# An antibody Fv against acylphosphatase

The surface this antibody covers is made of a glycine-rich loop, the helix that follows it, a nearby strand and turn, and a loop carrying two serines. It belongs to acylphosphatase from a candidate division Zixibacteria bacterium.

Target sequence: MSSVGAELKIEGFVQGVGYRYFCLNRARNLGLKGWVKNNPDSSVSVLAEGDRGAIESLIAELKAGPSSAVINNVTIKWLKISGQFSDFKVTF

Starting Fv: VH: QVQLQESGPGLVKPSETLSLTCTVSGGFTHDYVWSWIRQPPGKGLEWIGYILYSGKTNYNPSLKSRVTISVDTSKKQFSLKLSSVTAADTAVYYCARTDDGLPGGALDIWGQGTMVTVSS VL: QSALTQPASVSGSPGQSITISCTGTSSDVRNFDYVSWYQQHPGKAPKFMIYDVSKRPSGVSNRFSGSKSGNTASLTISGLQAEDEADYYCSSFGSGFTIAFGGGTKLTVL

This is the structural model for those sequences.
């Protein structure tokens, strides 16, 4: 039972392919809190908080991505949990 | 509320370039994908291509050699240029938006469309 | 050929239910996960009716429902009304991150 945070940056062809919706569904199914957003540089950023094992599962799913996406790189920064989130949302 | 409006010449001569602009009233951000679609008279819808806020594009392979889509984020506009037109390019042209937080390229907001006729 | 196949026309009487099919016709159509449906009245722009197979955007009547079985998506219209007479298009991603439309189905209300 180790609750942590992670900040992810996903690079590739990851906008215009349903990636944020893919992330939202997986994160919610895993009980994670936080957000996912598109960045102006064509990458996607994710903040996830919750059980470390659940976050590791999310990272694995995001490296695969939806069939429409091409993932070139995933950068991971582990963080202390903030406790500020009550849900997982697409943000802007 | 978001509205899209197509503008440009309604008549284009064969072999010339069709040029259209879509003006967006409302949110114009990297959360959206901007598409052009056309519909020849009495026929179905054909997706031409889309552009992201970053300027990254993706085109219908059947048109790719003749299509350029560009974006002007400061004017909240994106544009279509289709080169070397023939009568087969006569169609109603629509611009449309995808909310990239929704799956699958769903086109949630459409312009009214503008008819472009290719005729000598 | 369109990567998505729809019947050219369907018809029904007021109050009945009708179903319009949309079938993927190529193995390179990406797993057919993201189906959307559009309604188009003559002379008008298409209207966003269904996304993600079965979800209705705000303001769309619950008489419109979507489903999928295998490589075939379906739009069902219950309690058919005269104003439902229109062309209906399905859409999904094709290969190379492209949007594909079906050929369209003309619905006639008799």
């Amino acid at each position: 039972m180790s609750s942590v945070g992670a900040e992810l940056k996903i690079e590739g062809f990851v906008q215009g392919v349903g990636y944020r919706y893919f992330c939202l569904n997986r994160a919610r199914n895993l009980g994670l809190k936080g957000w996912v957003k598109n960045n102006p540089d064509s990458s996607v950023s994710v903040l996830a908080e919750g059980d470390r094992g659940a976050i590791e599962s999310l990272i694995a799913e995001l490296k695969a991505g939806p069939s429409s996406a091409v993932i070139n790189n995933v950068t991971i920064k582990w963080l202390k949990i903030s406790g500020q989130f009550s849900d997982f949302k697409v943000t802007f | 509320q978001v509205q899209l409006q197509e503008s440009g010449p309604g008549l284009v001569k064969p072999s010339e370039t069709l040029s259209l602009t879509c003006t967006v009233s409302g949110g114009f951000t990297h959360d959206y994908v901007w598409s052009w679609i056309r519909q020849p008279p009495g026929k179905g819808l054909e997706w031409i291509g889309y552009i992201l806020y970053s300027g990254k594009t993706n085109y219908n392979p059947s048109l790719k050699s003749r299509v350029t889509i560009s974006v002007d984020t400061s004017k909240k506009q994106f544009s279509l240029k289709l080169s070397s037109v023939t009568a087969a390019d006569t169609a109603v042209y629509y611009c449309a938006r995808t909310d990239d937080g929704l799956p699958g390229g769903a086109l949630d907001i459409w312009g009214q469309g503008t008819m472009v006729t290719v005729s000598s | 050929q369109s990567a998505l196949t729809q019947p050219a026309s369907v018809s029904g009487s007021p109050g009945q239910s009708i179903t319009i099919s949309c079938t993927g016709t190529s193995s390179d159509v990406r797993n057919f996960d993201y189906v959307s449906w559009y309604q188009q009245h003559p002379g008008k722009a298409p209207k966003f009716m269904i996304y993600d197979v079965s979800k209705r955007p705000s303001g769309v009547s619950n008489r419109f429902s979507g489903s999928k079985s295998g490589n075939t998506a379906s739009l069902t219209i219950s309690g058919l009304q005269a104003e439902d007479e229109a062309d209906y298009y399905c859409s999904s991603f094709g290969s190379g991150f492209t949007i594909a439309f079906g050929g369209g189905t003309k619905l006639t209300v008799l």

All structures and binding changes here come from computer modelling, and none is measured. Each trial mutates the reference, meaning the best design so far. Binder residues are labelled heavy or light, and unlabelled residues belong to the target. Numbering runs sequentially along each chain, following no antibody scheme.

## The serine loop and the light chain

Trial 1 makes light Asp33→Glu + light Lys55→Arg + light Phe97→Gly. The aspartate has no stable contact, the lysine hydrogen-bonds to Tyr21, and the phenylalanine lies against Phe13, Val17 and Ser68 through Val70. All told, the variant is predicted to bind more strongly, and it becomes the reference.

Light Glu33 grazes Pro66 and Ser67, light Arg55 loses the Tyr21 bond, and light Gly97 forms a backbone-to-backbone hydrogen bond with Ser68. Removing the ring may let the two main chains approach.

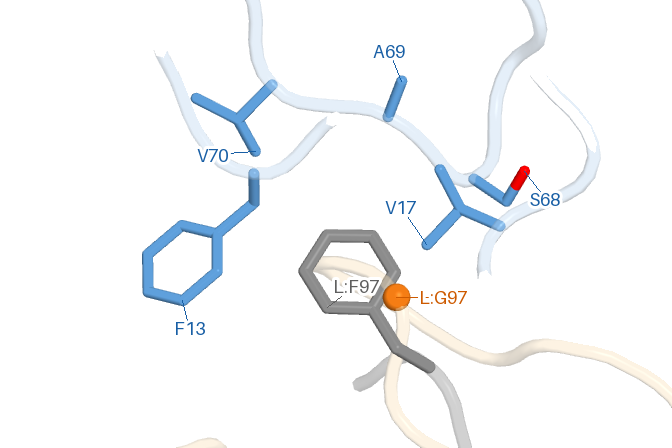
Light Phe97→Gly near Phe13, Val17 and Ser68, with the old side chain gray, the new orange and target residues blue. Here and below, any dashes link polar atoms that lie close in one sampled model; the description keeps to bonds found in a majority of the models.

## The glycine-rich loop and its borders

Trial 2 makes heavy His30→Tyr + heavy Ser54→Arg + heavy Asp100→Ser. The histidine contacts Asn38 through Pro40, the serine touches Asp41, and the aspartate hydrogen-bonds to Gly16, Arg20 and Asn38. Owing to these mutations, the modelled complex weakens greatly. No reliable binding geometry emerges, so the contacts cannot show which change is responsible.

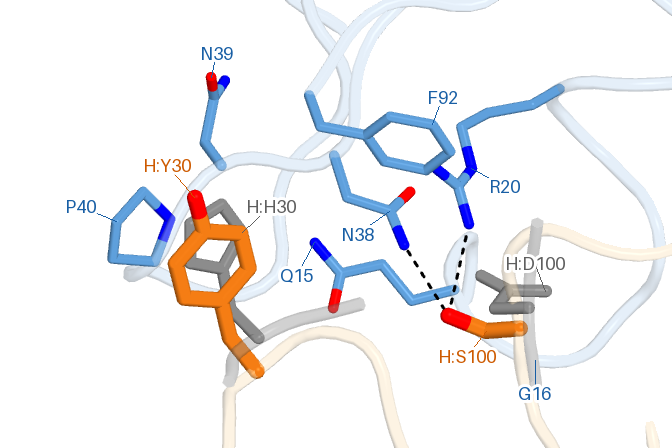
Heavy Asp100→Ser + heavy His30→Tyr near Gly16, Arg20 and Asn38.

Trial 3 makes heavy Thr57→Ala + heavy Asp100→Ser + light Arg30→Lys. The threonine grazes Phe13, the aspartate makes the bonds just described, and the arginine touches Ser67, with a backbone hydrogen bond. Under these mutations, predicted affinity moves downward.

Heavy Ala57 and light Lys30 keep their neighbours, though the Ser67 bond goes. Heavy Ser100 retains only its backbone bond to Arg20, probably because serine is too short to bridge Gly16 and Asn38.

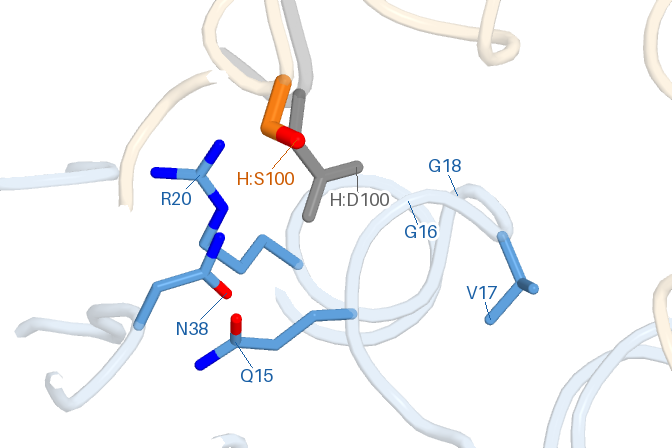
Heavy Asp100→Ser near Gly16, Arg20 and Asn38.

Trial 4 pairs heavy Asp100→Ser + heavy Leu102→Ile, changing that bridging aspartate and a leucine that skims Tyr21. All told, the variant is expected to bind far more weakly. It cannot be placed reliably, but the serine common to three weaker variants points to the lost carboxylate as a likely cause.

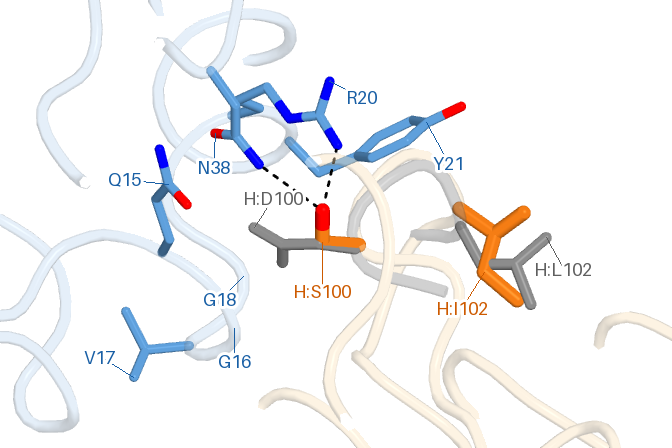
Heavy Asp100→Ser + heavy Leu102→Ile near Gly16, Arg20 and Tyr21.

Trial 5 makes heavy Gly101→Pro + light Glu33→Asp + light Gly97→Phe. The heavy and light glycines bond through their backbones to Tyr21 and Ser68 respectively, while the glutamate grazes Pro66 and Ser67. Owing to this set, the computed complex weakens sharply, leaving its geometry uncertain. Proline restricts the backbone and lacks an amide hydrogen, and phenylalanine adds bulk, so either could disrupt a close main-chain contact.

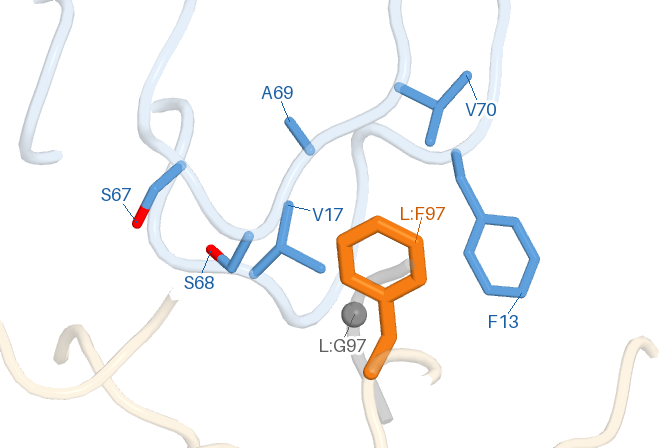
Light Gly97→Phe near Phe13, Val17 and Ser68.

Trial 6 makes heavy Tyr50→Gly + heavy Ser54→Ala + light Gly96→Ile. The tyrosine brushes Gln15 and Val17, the serine rests on Asp41, and the glycine just reaches Ser68 and Val70. Under these mutations, predicted affinity hardly moves, and the reference stays.

Light Ile96 sits against Ser68 and Val70, heavy Ala54 grazes Pro40 and Ser42, and heavy Gly50 has no lasting contact. Packing on Gly16 and Gly18 is lost elsewhere, so gains and losses may cancel.

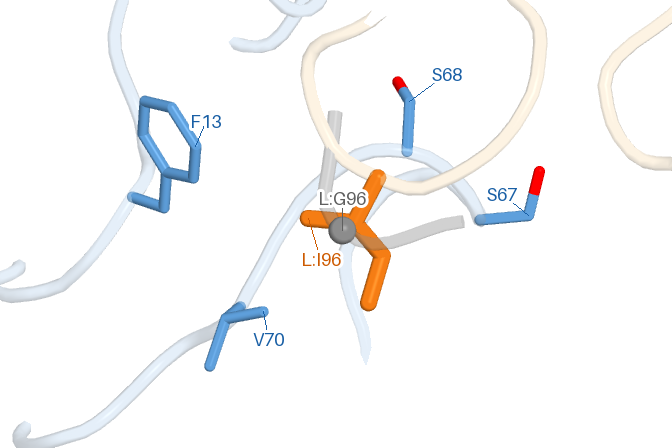
Light Gly96→Ile near Ser68 and Val70.

Trial 7 pairs heavy Tyr50→Trp + heavy Asp100→Leu, replacing the ring beside Gln15 and Val17 and the aspartate bonded to Gly16 and Asn38. All told, the variant is predicted to bind much more weakly, with no dependable structure. Leucine has roughly the shape of aspartate, but its side chain accepts no hydrogen bonds, which suggests that filling the space is not enough. The larger ring may also contribute.

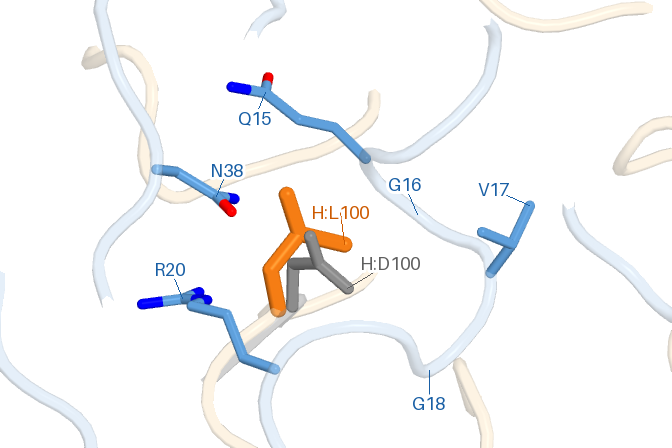
Heavy Asp100→Leu near Gly16, Arg20 and Asn38, with the variant overlaid on the reference pose.

## Around Tyr21 and the adjoining loops

Trial 8 makes heavy Pro103→Leu + light Tyr34→Phe + light Arg55→Lys. The proline rests on Tyr21, the tyrosine hydrogen-bonds to the Gly18 backbone, and the arginine has no stable partner. Owing to these mutations, the modelled complex strengthens, and all three carry forward.

Light Phe34 nestles against Gly18, Tyr21 and Pro66, while heavy Leu103 and light Lys55 only brush Tyr21. Without its hydroxyl, the ring may fit this largely nonpolar patch better. Heavy Tyr50 also gains a bond to Gly16.

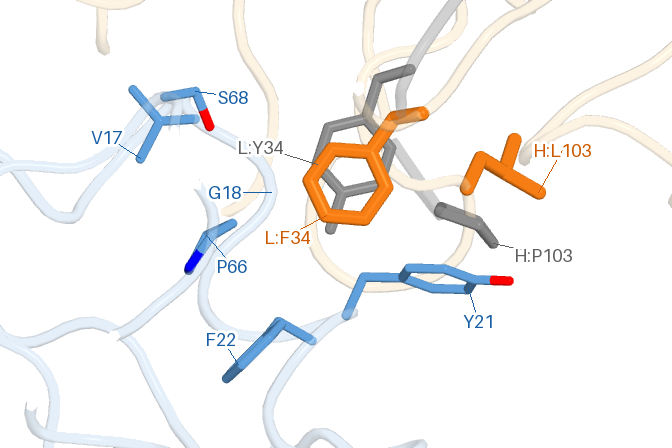
Light Tyr34→Phe + heavy Pro103→Leu near Gly18, Tyr21 and Pro66.

Trial 9 makes light Arg30→Ser + light Asn31→Met + light Asp52→Glu. The first two touch Ser67, and the aspartate hydrogen-bonds to Tyr21. Under this set, computed affinity moves steeply downward.

Light Ser30 skims Ser67, light Met31 meets Ser68, and light Glu52 touches Tyr21 without the bond. Heavy Asp100 loses a salt bridge to Arg20 and light Phe34 loses Pro66, so changes at the rim may be unsettling the centre.

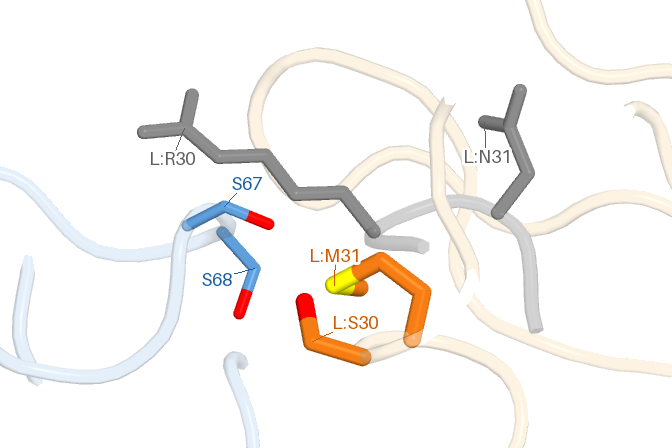
Light Arg30→Ser + light Asn31→Met near Ser67 and Ser68, with the reference binder overlaid on the new pose.

Trial 10 makes heavy Leu103→Pro + light Phe34→Tyr + light Phe93→Leu. The first two undo recent changes beside Tyr21, and the third removes a ring covering Gly16, Val17 and Ser68. All told, the variant is predicted to bind more weakly.

Heavy Pro103 rests on Tyr21 again, but light Tyr34 merely grazes Gly18 and Phe22, and light Leu93 misses Gly16. Reduced aromatic packing is a plausible cause.

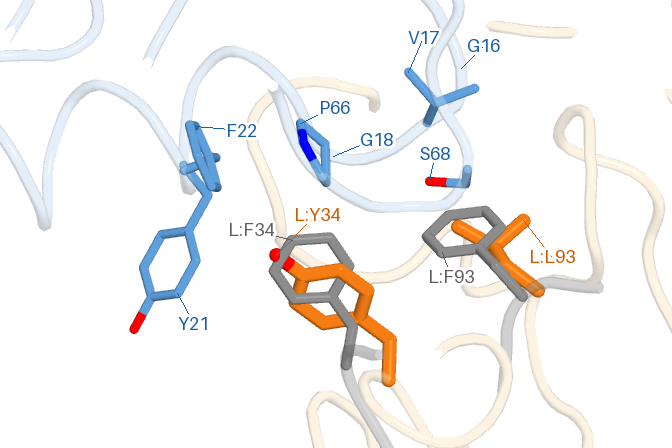
Light Phe93→Leu + light Phe34→Tyr near Gly16, Gly18 and Tyr21.

Trial 11 pairs heavy Asp100→Leu + heavy Leu103→Pro. In this reference the aspartate bonds to the backbones of Gly16, Val17 and Gly18 and forms a salt bridge with Arg20, while the leucine brushes Tyr21. Owing to the pair, the predicted complex weakens severely and has no trustworthy geometry. Consecutive backbone amides beside an arginine make a classic anion site, which leucine presumably leaves unsatisfied.

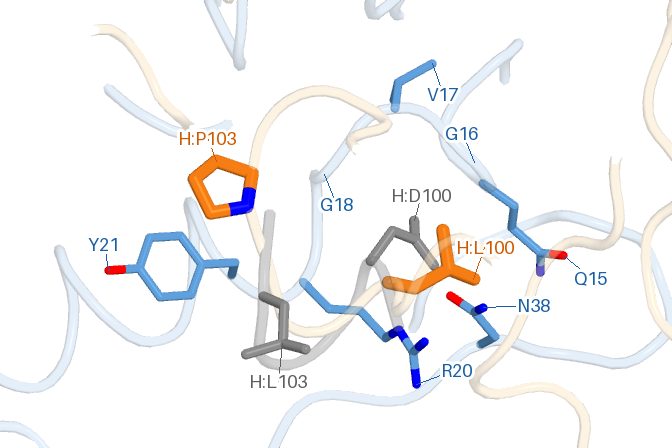
Heavy Asp100→Leu + heavy Leu103→Pro near Gly16 through Gly18, Arg20 and Tyr21.

## The rim from Phe13 to Asn38

Trial 12 pairs heavy Tyr50→Thr + light Gly94→Leu. The tyrosine touches Gly16 and bonds to its backbone, and the glycine has no lasting contact. Under these mutations, predicted affinity moves upward, giving a new reference.

Heavy Thr50 has no stable partner, and light Leu94 just reaches Ser68. Heavy Lys56 gains contacts with Gly12 and Phe13, while heavy Asp100 trades its Gly18 bond for a backbone bond to Tyr21. These shifts do not clearly explain the gain.

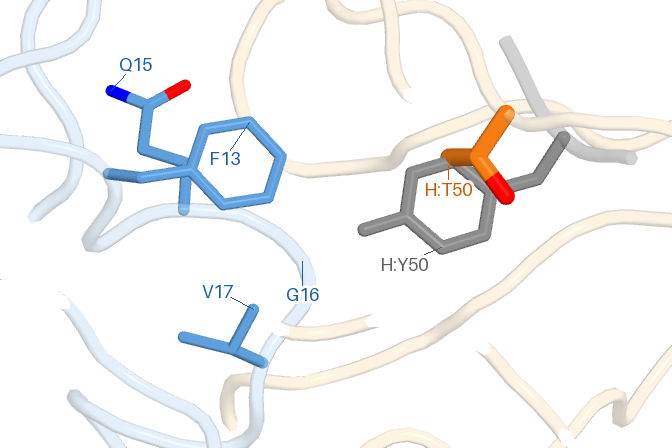
Heavy Tyr50→Thr near Phe13, Gln15 and Gly16.

Trial 13 makes heavy His30→Phe + light Lys55→Ala + light Gly97→Trp. The histidine bonds twice to Asn38 and touches Asn39 and Pro40, the lysine grazes Tyr21, and the glycine bonds to Ser68. All told, the variant is expected to bind far more weakly.

Heavy Phe30 loses Asn39 and one Asn38 bond, and light Ala55 falls out of contact. Light Trp97 meets Val17 but gives up the Ser68 bond, again suggesting that bulk here holds the backbones apart.

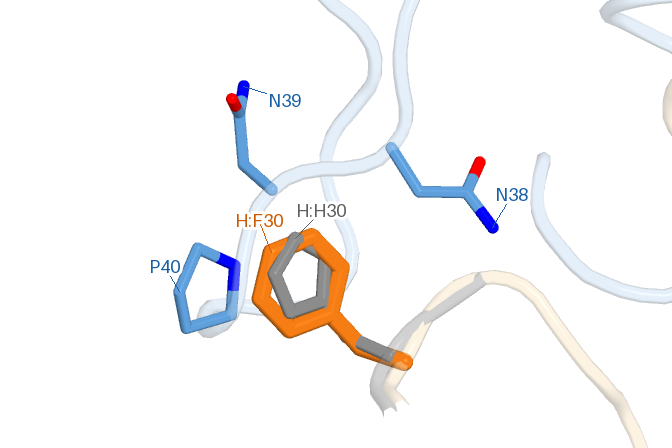
Heavy His30→Phe near Asn38, Asn39 and Pro40.

Trial 14 makes heavy His30→Gly + light Asp52→Pro + light Ser95→Lys. The histidine spans Asn38 through Pro40, the aspartate bonds to Tyr21, and the serine skims Ser67. Owing to these mutations, the modelled complex strengthens, and the variant becomes the reference.

Heavy Gly30 only grazes Asn38. Light Pro52 lies against Tyr21 with a backbone hydrogen bond, and light Lys95 rests on Ser67. Heavy Asp100 regains Gly18 and light Glu33 reaches Phe22, so these gains apparently outweigh the histidine's contacts.

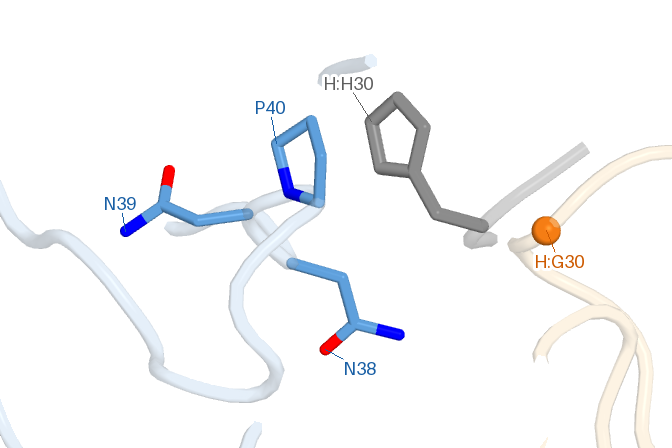
Heavy His30→Gly near Asn38, Asn39 and Pro40.

## The helix and the third heavy-chain loop

Trial 15 makes heavy Lys56→Leu + heavy Gly101→Ser + light Lys95→Tyr. The heavy lysine now lacks a stable contact, the glycine pairs with the Tyr21 backbone, and the light lysine touches Ser67. Under this set, computed affinity moves downward.

Heavy Leu56 brushes Gln15, and light Tyr95 keeps Ser67. Heavy Ser101 contacts Arg20 and Val90 but loses the Tyr21 bond, perhaps because that bond needs glycine's backbone freedom.

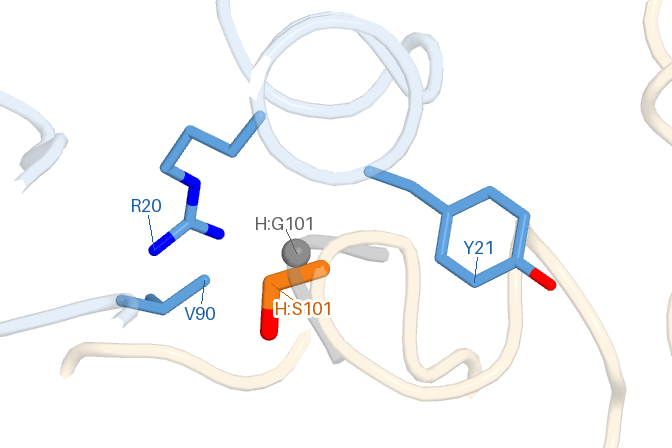
Heavy Gly101→Ser near Arg20, Tyr21 and Val90.

Trial 16 makes heavy Asp100→Leu + heavy Leu102→Asp + light Phe93→Ser. The aspartate fills the anion site, the leucine lies on Val90, and the ring covers Gly16 through Gly18 and Ser68. All told, the variant is predicted to bind far more weakly, and its placement is unresolved. A carboxylate two positions along seems to offer no rescue, although two hydrophobic side chains are also lost.

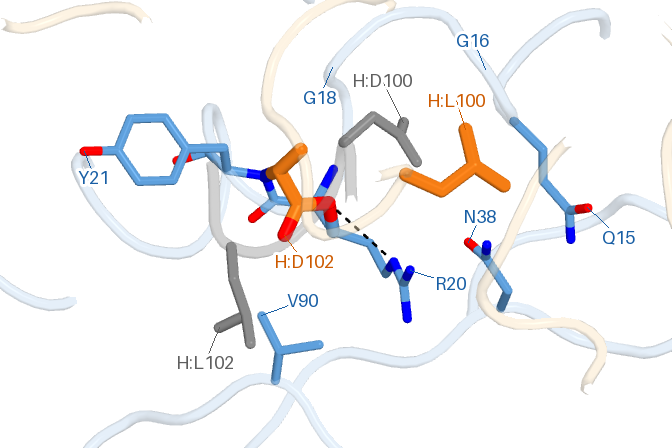
Heavy Asp100→Leu + heavy Leu102→Asp near Gly16, Arg20 and Val90.

Trial 17 makes heavy Leu103→Thr + light Phe34→Tyr + light Tyr51→Lys. The leucine and the framework tyrosine graze Tyr21, and the phenylalanine contacts Gly18, Tyr21 and Pro66. Owing to these mutations, the modelled complex weakens.

Heavy Thr103 still brushes Tyr21, light Lys51 has no lasting contact, and light Tyr34 keeps only Tyr21. Light Pro52 and light Lys55 lose hydrogen bonds to Tyr21. As in trial 10, the added hydroxyl may displace the ring.

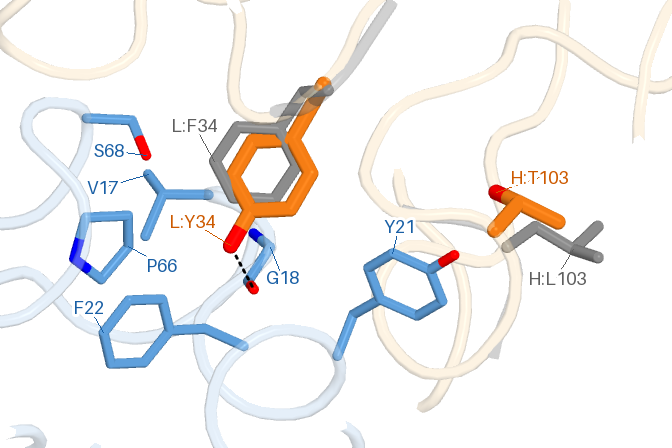
Light Phe34→Tyr + heavy Leu103→Thr near Gly18, Tyr21 and Pro66.

## The whole interface

The best design is the trial 14 variant, which also inherits the changes from trials 1, 8 and 12. Its interface is modelled with confidence, and it is predicted to bind far more strongly than the starting Fv.

Final Fv: VH: QVQLQESGPGLVKPSETLSLTCTVSGGFTGDYVWSWIRQPPGKGLEWIGTILYSGKTNYNPSLKSRVTISVDTSKKQFSLKLSSVTAADTAVYYCARTDDGLLGGALDIWGQGTMVTVSS VL: QSALTQPASVSGSPGQSITISCTGTSSDVRNFEFVSWYQQHPGKAPKFMIYPVSKRPSGVSNRFSGSKSGNTASLTISGLQAEDEADYYCSSFLKGGTIAFGGGTKLTVL

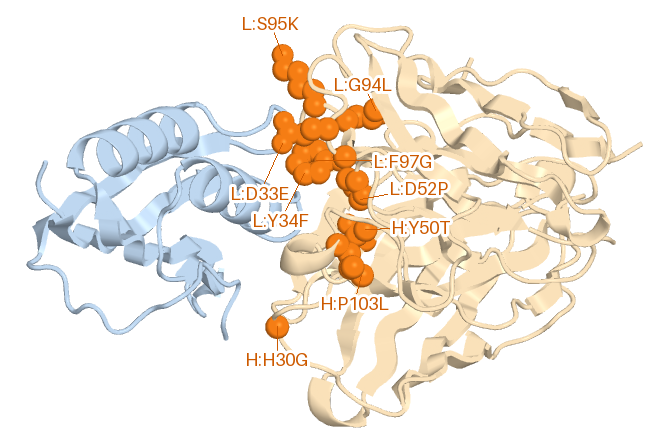
The final complex, with the target pale blue, the binder pale orange and side chains that differ from the start as orange spheres.

Because mutations always come in groups here, preferences at single positions are inferences. The predictions most clearly favor heavy Asp100, whose carboxylate meets the Gly16 to Gly18 backbone and Arg20. Every variant with serine or leucine there fares worse. Heavy Asp31 and light Glu33 add salt bridges to Arg20 and Arg26 respectively.

Around this charged centre, the predictions favor nonpolar packing: light Phe34 against Gly18, Tyr21 and Pro66, light Phe93 over the glycine-rich loop, light Pro52 on Tyr21, and heavy Leu102 on Val90. They also favor heavy Gly101 and light Gly97 where backbones pair, while large side chains at heavy 30 and heavy 50 appear dispensable. They argue against removing the central carboxylate, adding a hydroxyl at light 34, shrinking light 93, or putting side chains on those two glycines.